# Replacing residues in a minibinder against PTS Lac IIA

Target, PTS Lac IIA from Bombilactobacillus mellis (possibly one domain of it): MEETQLMQIIAQSGTAQSLCQEALNCFQQQQLETGLNKVHQAQTCLKAAQKVHGELLQEFAQENSTETNLLLIHAEDHLTAAETIYALMDNFKVIYQQLEGKK

Starting 92-residue minibinder: SSRKQELKEEFVRLYLIFGDMAGDLDPQVAVKVAQQFRAAFFMMKFNEIDSLRKAVEEVRETIEDLKGEPEYKELVEILRKFVEIAEREINQ

The site was mostly helical. Binder helix 1 lay along the target's His53 to Gln62, while helix 2 ran from target Tyr86 and Ala87, past acidic Glu83 and Glu76, to hydrophobic Leu57, Phe60 and Leu72 and the adjoining loop. All structures and outcomes here were computed, and none was measured in a lab.

Each variant was compared with the parent sequence, the best design up to that point, and its replacements were kept only if it improved on that parent. Replaced residues are always the binder's.

## 1. Lys45→Ala

Lys45, on helix 2, rested against target Phe60 and hydrogen-bonded to the backbone of Phe60, Glu63 and Ser65. The replacement was predicted to weaken binding. Alanine only grazed Phe60 and Thr66, and the loss of the hydrogen bonds was the likely cost.

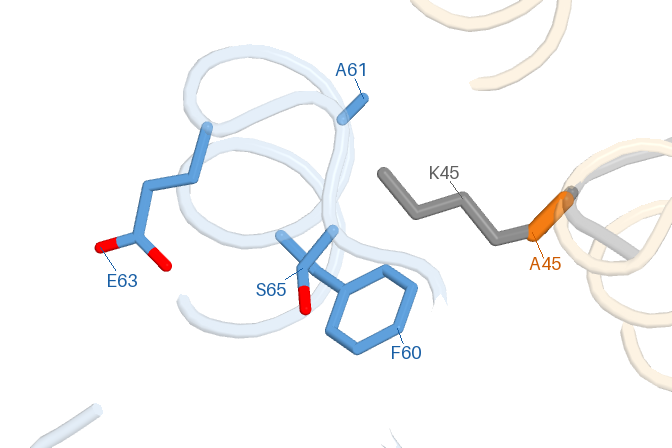
Lys45→Ala near Phe60, Glu63 and Ser65, with the old side chain gray, the new one orange and target residues blue. Here and below, any dashes link polar atoms that lie close in one sampled model; only those that persist from model to model count as bonds in the text.

## 2. Gln28→Leu

Gln28 touched target Ala87 from the start of helix 2. Predicted affinity hardly moved. Leucine made the same contact, suggesting that the amide contributed little.

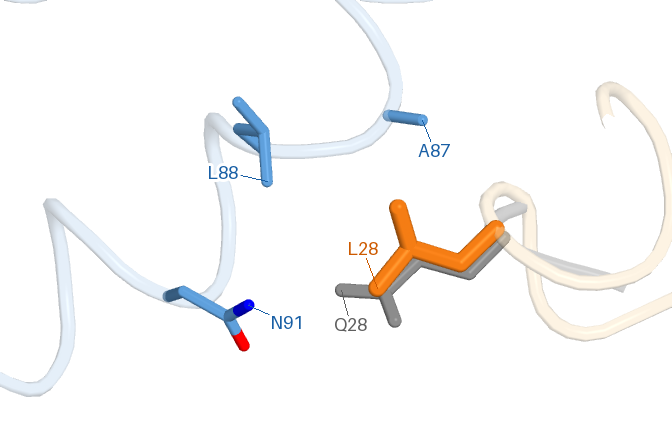
Gln28→Leu with target Ala87, Leu88 and Asn91.

## 3. Lys45→Ala + Phe46→Leu

Next to the loop-binding Lys45, Phe46 lay against target Phe60, Thr66 and Thr68. The pair was computed to be unfavorable. Leu46 kept only Thr66, and binder Gln5 and Lys8 found new backbone hydrogen bonds on the target. Removing Lys45 had already hurt by itself, so leucine need not have been responsible.

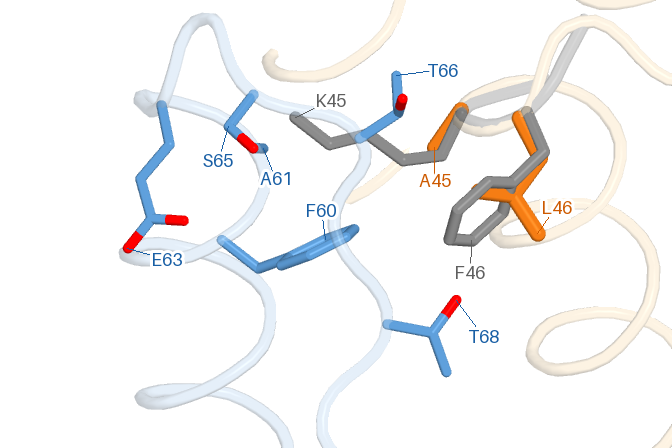
Lys45→Ala + Phe46→Leu beside target Phe60, Glu63, Ser65, Thr66 and Thr68.

## 4. Leu16→Ser + Arg38→Lys

Leu16, on helix 1, covered target Gly54 and Gln58; Arg38, on helix 2, met His53 and Glu76 and formed a salt bridge with Glu83. Predicted affinity fell. Ser16 lost its hold on the target, Lys38 kept the salt bridge but missed Glu76, and binder Tyr15 let go of His53. Either smaller side chain could have accounted for the decline.

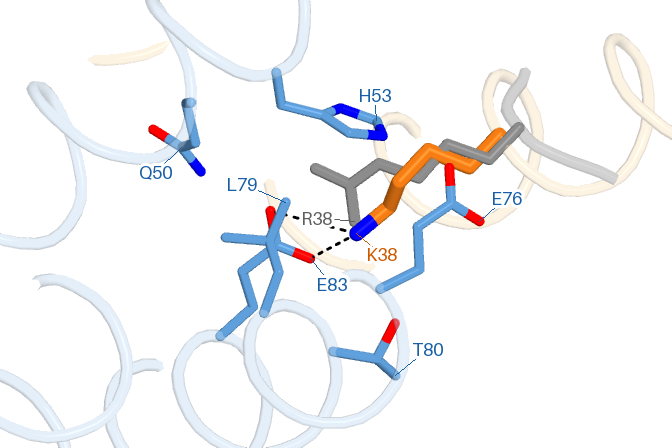
Arg38→Lys among target His53, Glu76, Thr80 and Glu83.

## 5. Phe41→Trp

Phe41, on helix 2, sat against target Leu57, Phe60 and Ala61. Tryptophan was predicted to be severely damaging. The complex could no longer be modelled reliably, perhaps because the larger ring did not fit this hydrophobic patch.

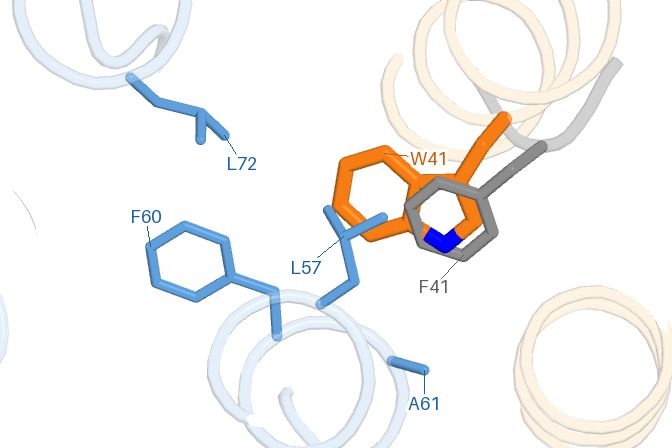
Phe41→Trp with target Leu57, Phe60, Ala61 and Leu72.

## 6. Lys8→Tyr + Lys45→Val

Lys8, on helix 1, only brushed target Ala61, whereas Lys45 bonded to the loop backbone. Together, the replacements were predicted to weaken binding. Tyr8 stayed marginal, and Val45 contacted Phe60 and Thr66 without hydrogen bonds. The missing amine was the likelier cause, though it was not isolated here.

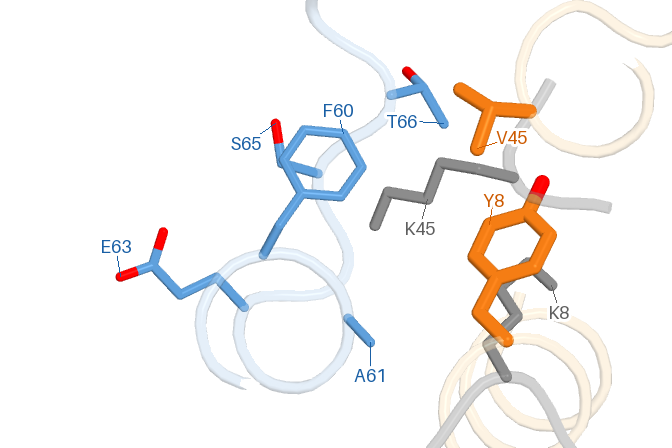
Lys8→Tyr + Lys45→Val near target Phe60, Ala61 and Thr66.

## 7. Leu16→Phe

Leu16 lay over target Gly54 and Gln58. Phenylalanine was computed to be unfavorable there. It kept both partners, but neighboring binder Tyr15 lost its contact and hydrogen bond with His53, so the ring may have disturbed how helix 1 was seated.

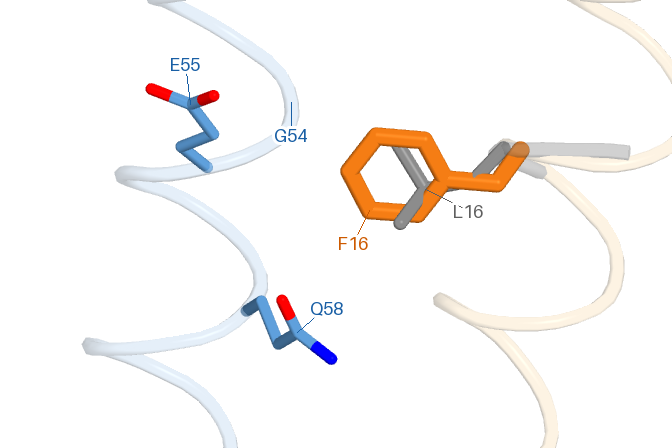
Leu16→Phe opposite target Gly54, Glu55 and Gln58.

## 8. Phe46→Ala

Phe46 reached target Phe60, Thr66 and Thr68 from the end of helix 2. Trimming it was predicted to strengthen binding, and this variant became the parent sequence. Ala46 made no lasting contact, but binder Gln5 gained a hydrogen bond to the Ala61 backbone, and binder Phe42 traded Leu57 for Glu76. Removing the ring possibly let the rest of the interface settle better.

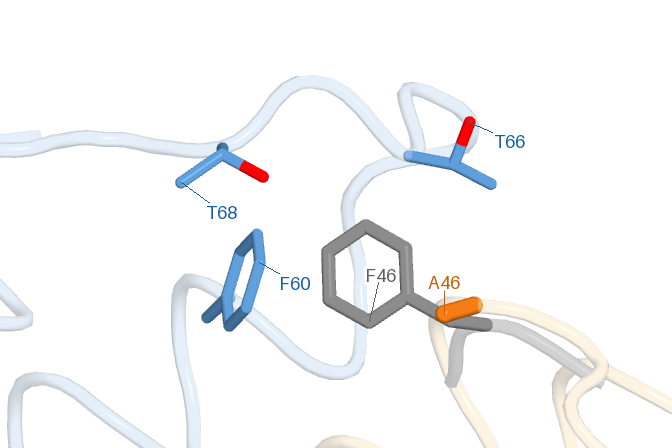
Phe46→Ala beside target Phe60, Thr66 and Thr68.

## 9. Ala40→Ser

Ala40, on helix 2, did not engage the target. Serine was predicted to be tolerated, without gain. It also stayed clear of the target, although binder Phe42 regained Leu57.

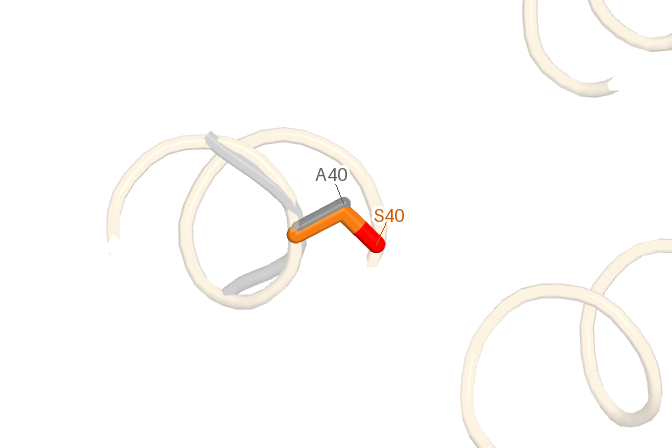
Ala40→Ser, with no target residue close enough to draw.

## 10. Leu16→Lys + Gln35→Arg

Leu16 contacted target Gly54 and Gln58, and Gln35, on helix 2, contacted Thr80. Predicted affinity rose, and both replacements entered the parent sequence. Lys16 stayed on Gly54, Arg35 hydrogen-bonded to Thr84, and binder Gln5 lost its bond to Ala61. Long, positive side chains may have suited this polar, partly acidic surface, but neither replacement was tested alone.

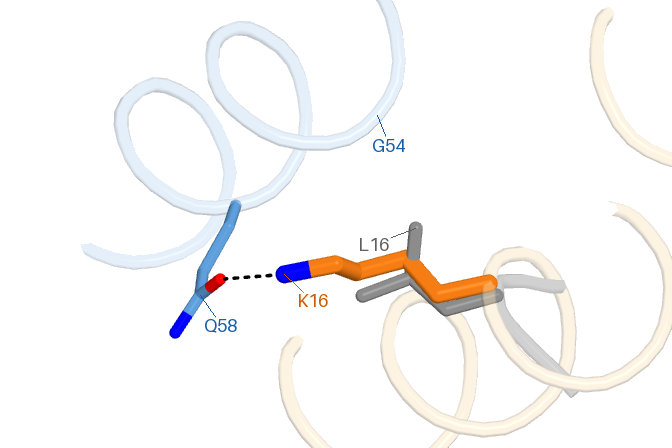
Leu16→Lys facing target Gly54 and Gln58.

## 11. Lys45→Ala

In the updated parent sequence, Lys45 still bonded to the backbone of target Phe60, Glu63 and Ser65. Alanine lowered the predicted affinity. It merely skimmed Phe60 and Thr66, and no other contacts changed, which pointed to the lysine's own interactions.

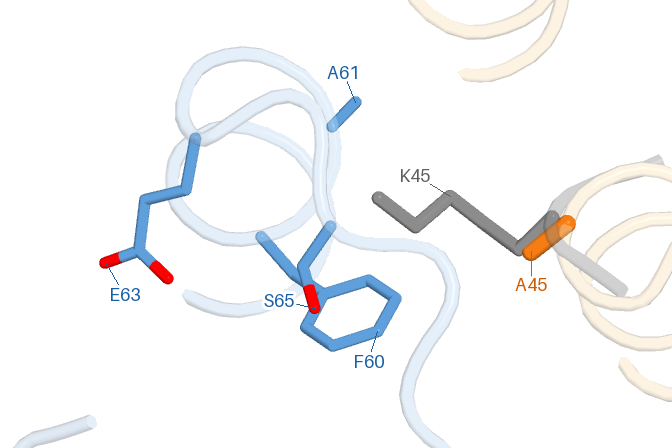
Lys45→Ala by target Phe60, Ala61, Glu63 and Ser65.

## 12. Lys45→Leu

Besides its hydrogen bonds, Lys45 made side-chain contact with target Phe60. Leucine was predicted to weaken binding sharply. It scarcely reached Phe60, and binder Phe42 lost that residue too. Hydrophobic bulk apparently could not substitute for an amine donating to backbone carbonyls.

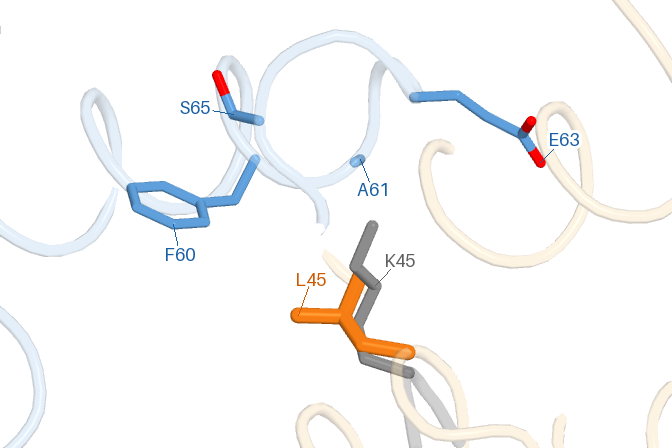
Lys45→Leu near target Phe60, Glu63 and Ser65.

## 13. Pro27→Leu + Gln28→Leu

Pro27 touched target Tyr86 and Ala87, and Gln28 shared Ala87. The combination was computed to be unfavorable. The binder adopted another pose, with Leu27 against Gln50, Leu79, Thr80 and Glu83, and Leu28 against Thr80 and Glu83. Leu28 alone had been neutral in an earlier parent, which cast suspicion on losing the rigid proline at the helix start.

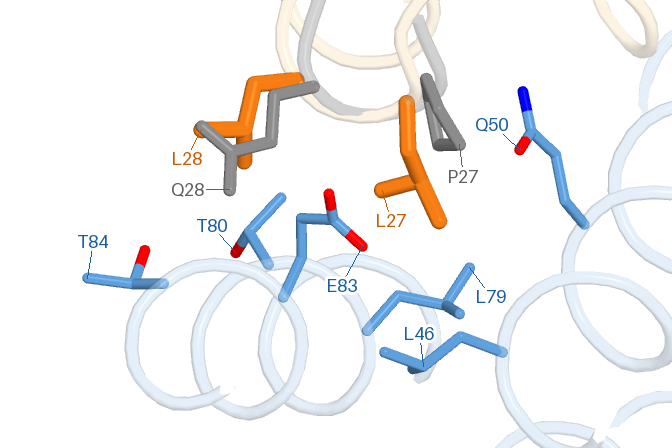
Pro27→Leu + Gln28→Leu near target Gln50, Leu79, Thr80 and Glu83, with the old binder superimposed on the new pose.

## 14. Arg13→Glu

Arg13, on helix 1, had no consistent partner on the target. Reversing its charge left predicted binding essentially unchanged. Glu13 only brushed Gln58, and was probably too peripheral to matter.

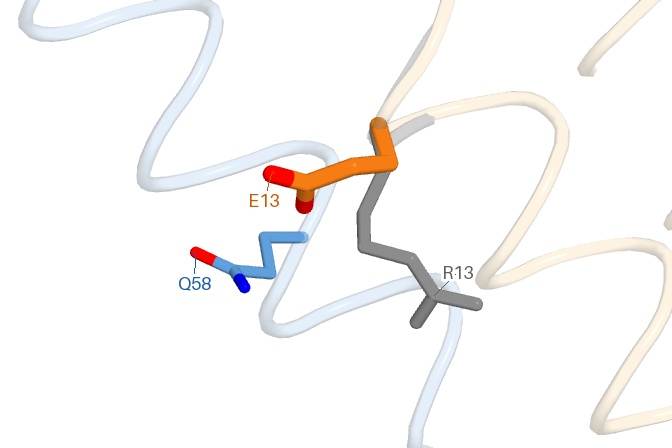
Arg13→Glu near target Gln58.

## 15. Gly19→Gln

Gly19, further along helix 1, made no regular contact with the target. Glutamine was predicted to be advantageous and joined the parent sequence. It leaned on target Gln50 and hydrogen-bonded to its backbone, plausibly extending the interface across a gap that glycine could not span.

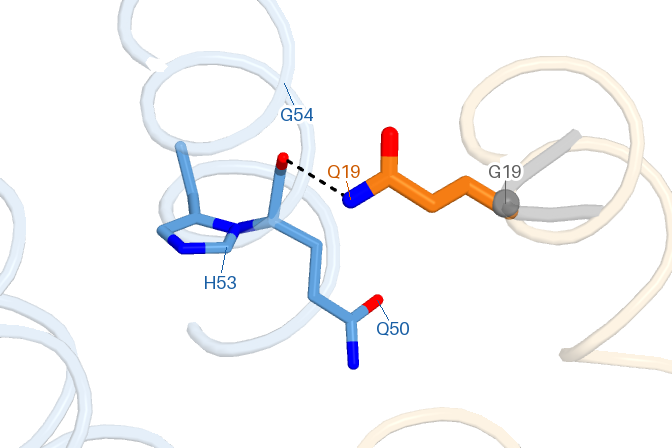
Gly19→Gln with target Gln50, His53 and Gly54.

## 16. Met21→Lys + Lys45→Glu

Met21, on helix 1, lay outside the interface, while Lys45 held the target loop. Predicted affinity dropped. Lys21 found no partner, and Glu45 made only glancing contacts. Binder Arg38 lost Glu76, and binder Phe42 lost Leu72 and Glu76. A carboxylate cannot donate hydrogen bonds to carbonyls, making Glu45 the likelier cause, though Lys21 could have contributed.

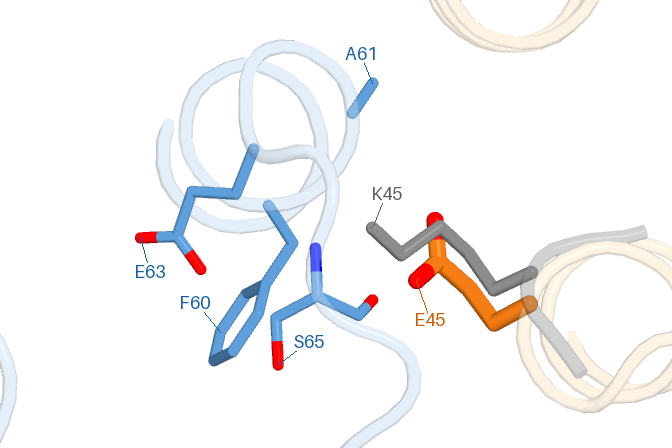
Lys45→Glu beside target Phe60, Glu63 and Ser65.

## 17. Asn47→Gly + Ile85→Val

Neither Asn47, in a loop, nor Ile85, on helix 4, engaged the target. The pair was computed to be neutral. Both new residues likewise stayed out of the interface.

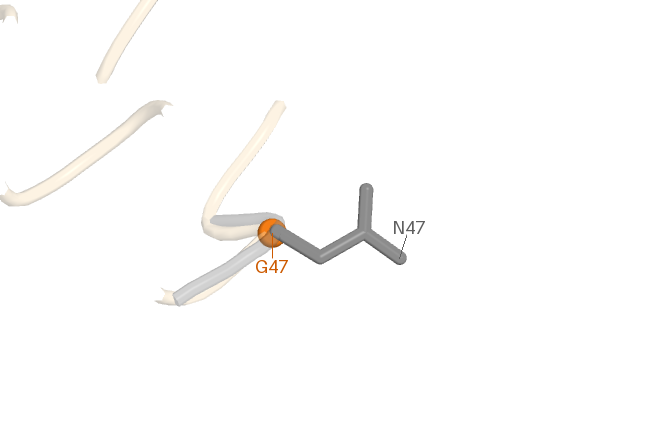
Asn47→Gly, with no target residue near enough to show.

## 18. Ala40→Ser

Ala40 still had no target partner in this parent sequence. Predicted affinity held level with serine, which added no contact.

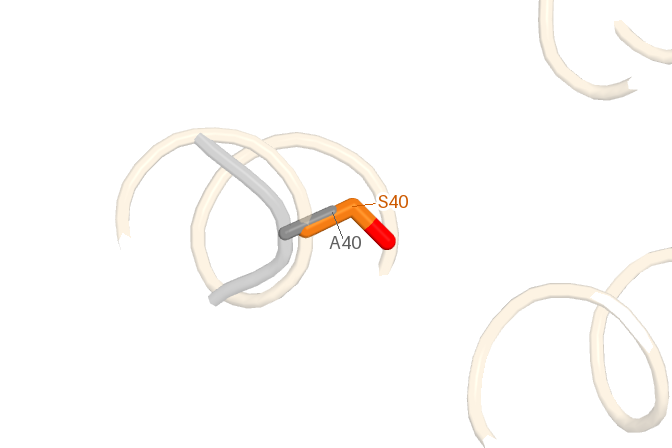
Ala40→Ser, with no target residue within drawing range.

## The resulting design

The best design came from variant 15 and carried Leu16→Lys + Gly19→Gln + Gln35→Arg + Phe46→Ala. It was predicted to bind far better than the start, with a confidently modelled interface. In that final model, Lys16 also hydrogen-bonded to target Gln58, and Arg35 lay against Thr80 rather than bonding to Thr84.

Final sequence: SSRKQELKEEFVRLYKIFQDMAGDLDPQVAVKVARQFRAAFFMMKANEIDSLRKAVEEVRETIEDLKGEPEYKELVEILRKFVEIAEREINQ

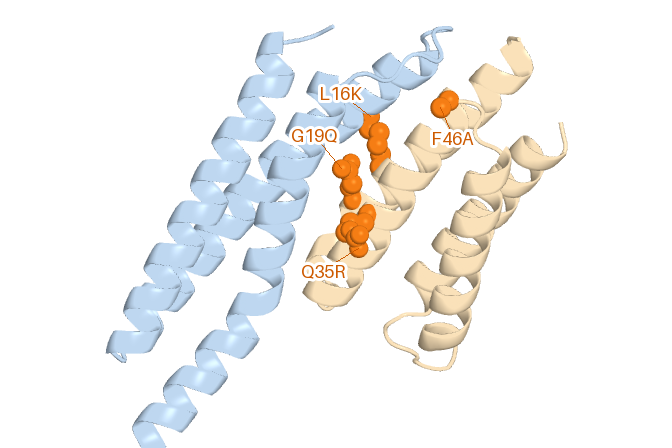
The final complex, with the target pale blue, the binder pale orange and side chains differing from the start as orange spheres.

## What the predictions favored

The clearest preference was for lysine at binder position 45, donating hydrogen bonds to the backbone of target Phe60, Glu63 and Ser65. Every variant with alanine, valine, leucine or glutamate there fared worse. Nearby, the predictions favored phenylalanine over tryptophan at 41, against target Leu57, Phe60 and Ala61, and alanine over phenylalanine at 46.

On the polar surface, they favored glutamine at 19, reaching target Gln50, and the pairing of Lys16 with Arg35. Binder Tyr15 on His53 and Phe42 on Phe60 and Leu72 also carried the modelled interface, although neither was varied. Arg38, bridging to target Glu83, and Pro27 looked worth keeping, on the evidence of paired replacements only.

Extra hydrophobic bulk at 16, 41 or 45 was computed to be unfavorable, and the replacements tried at 13, 40, 47 and 85, or at 28 alone, offered no predicted gain.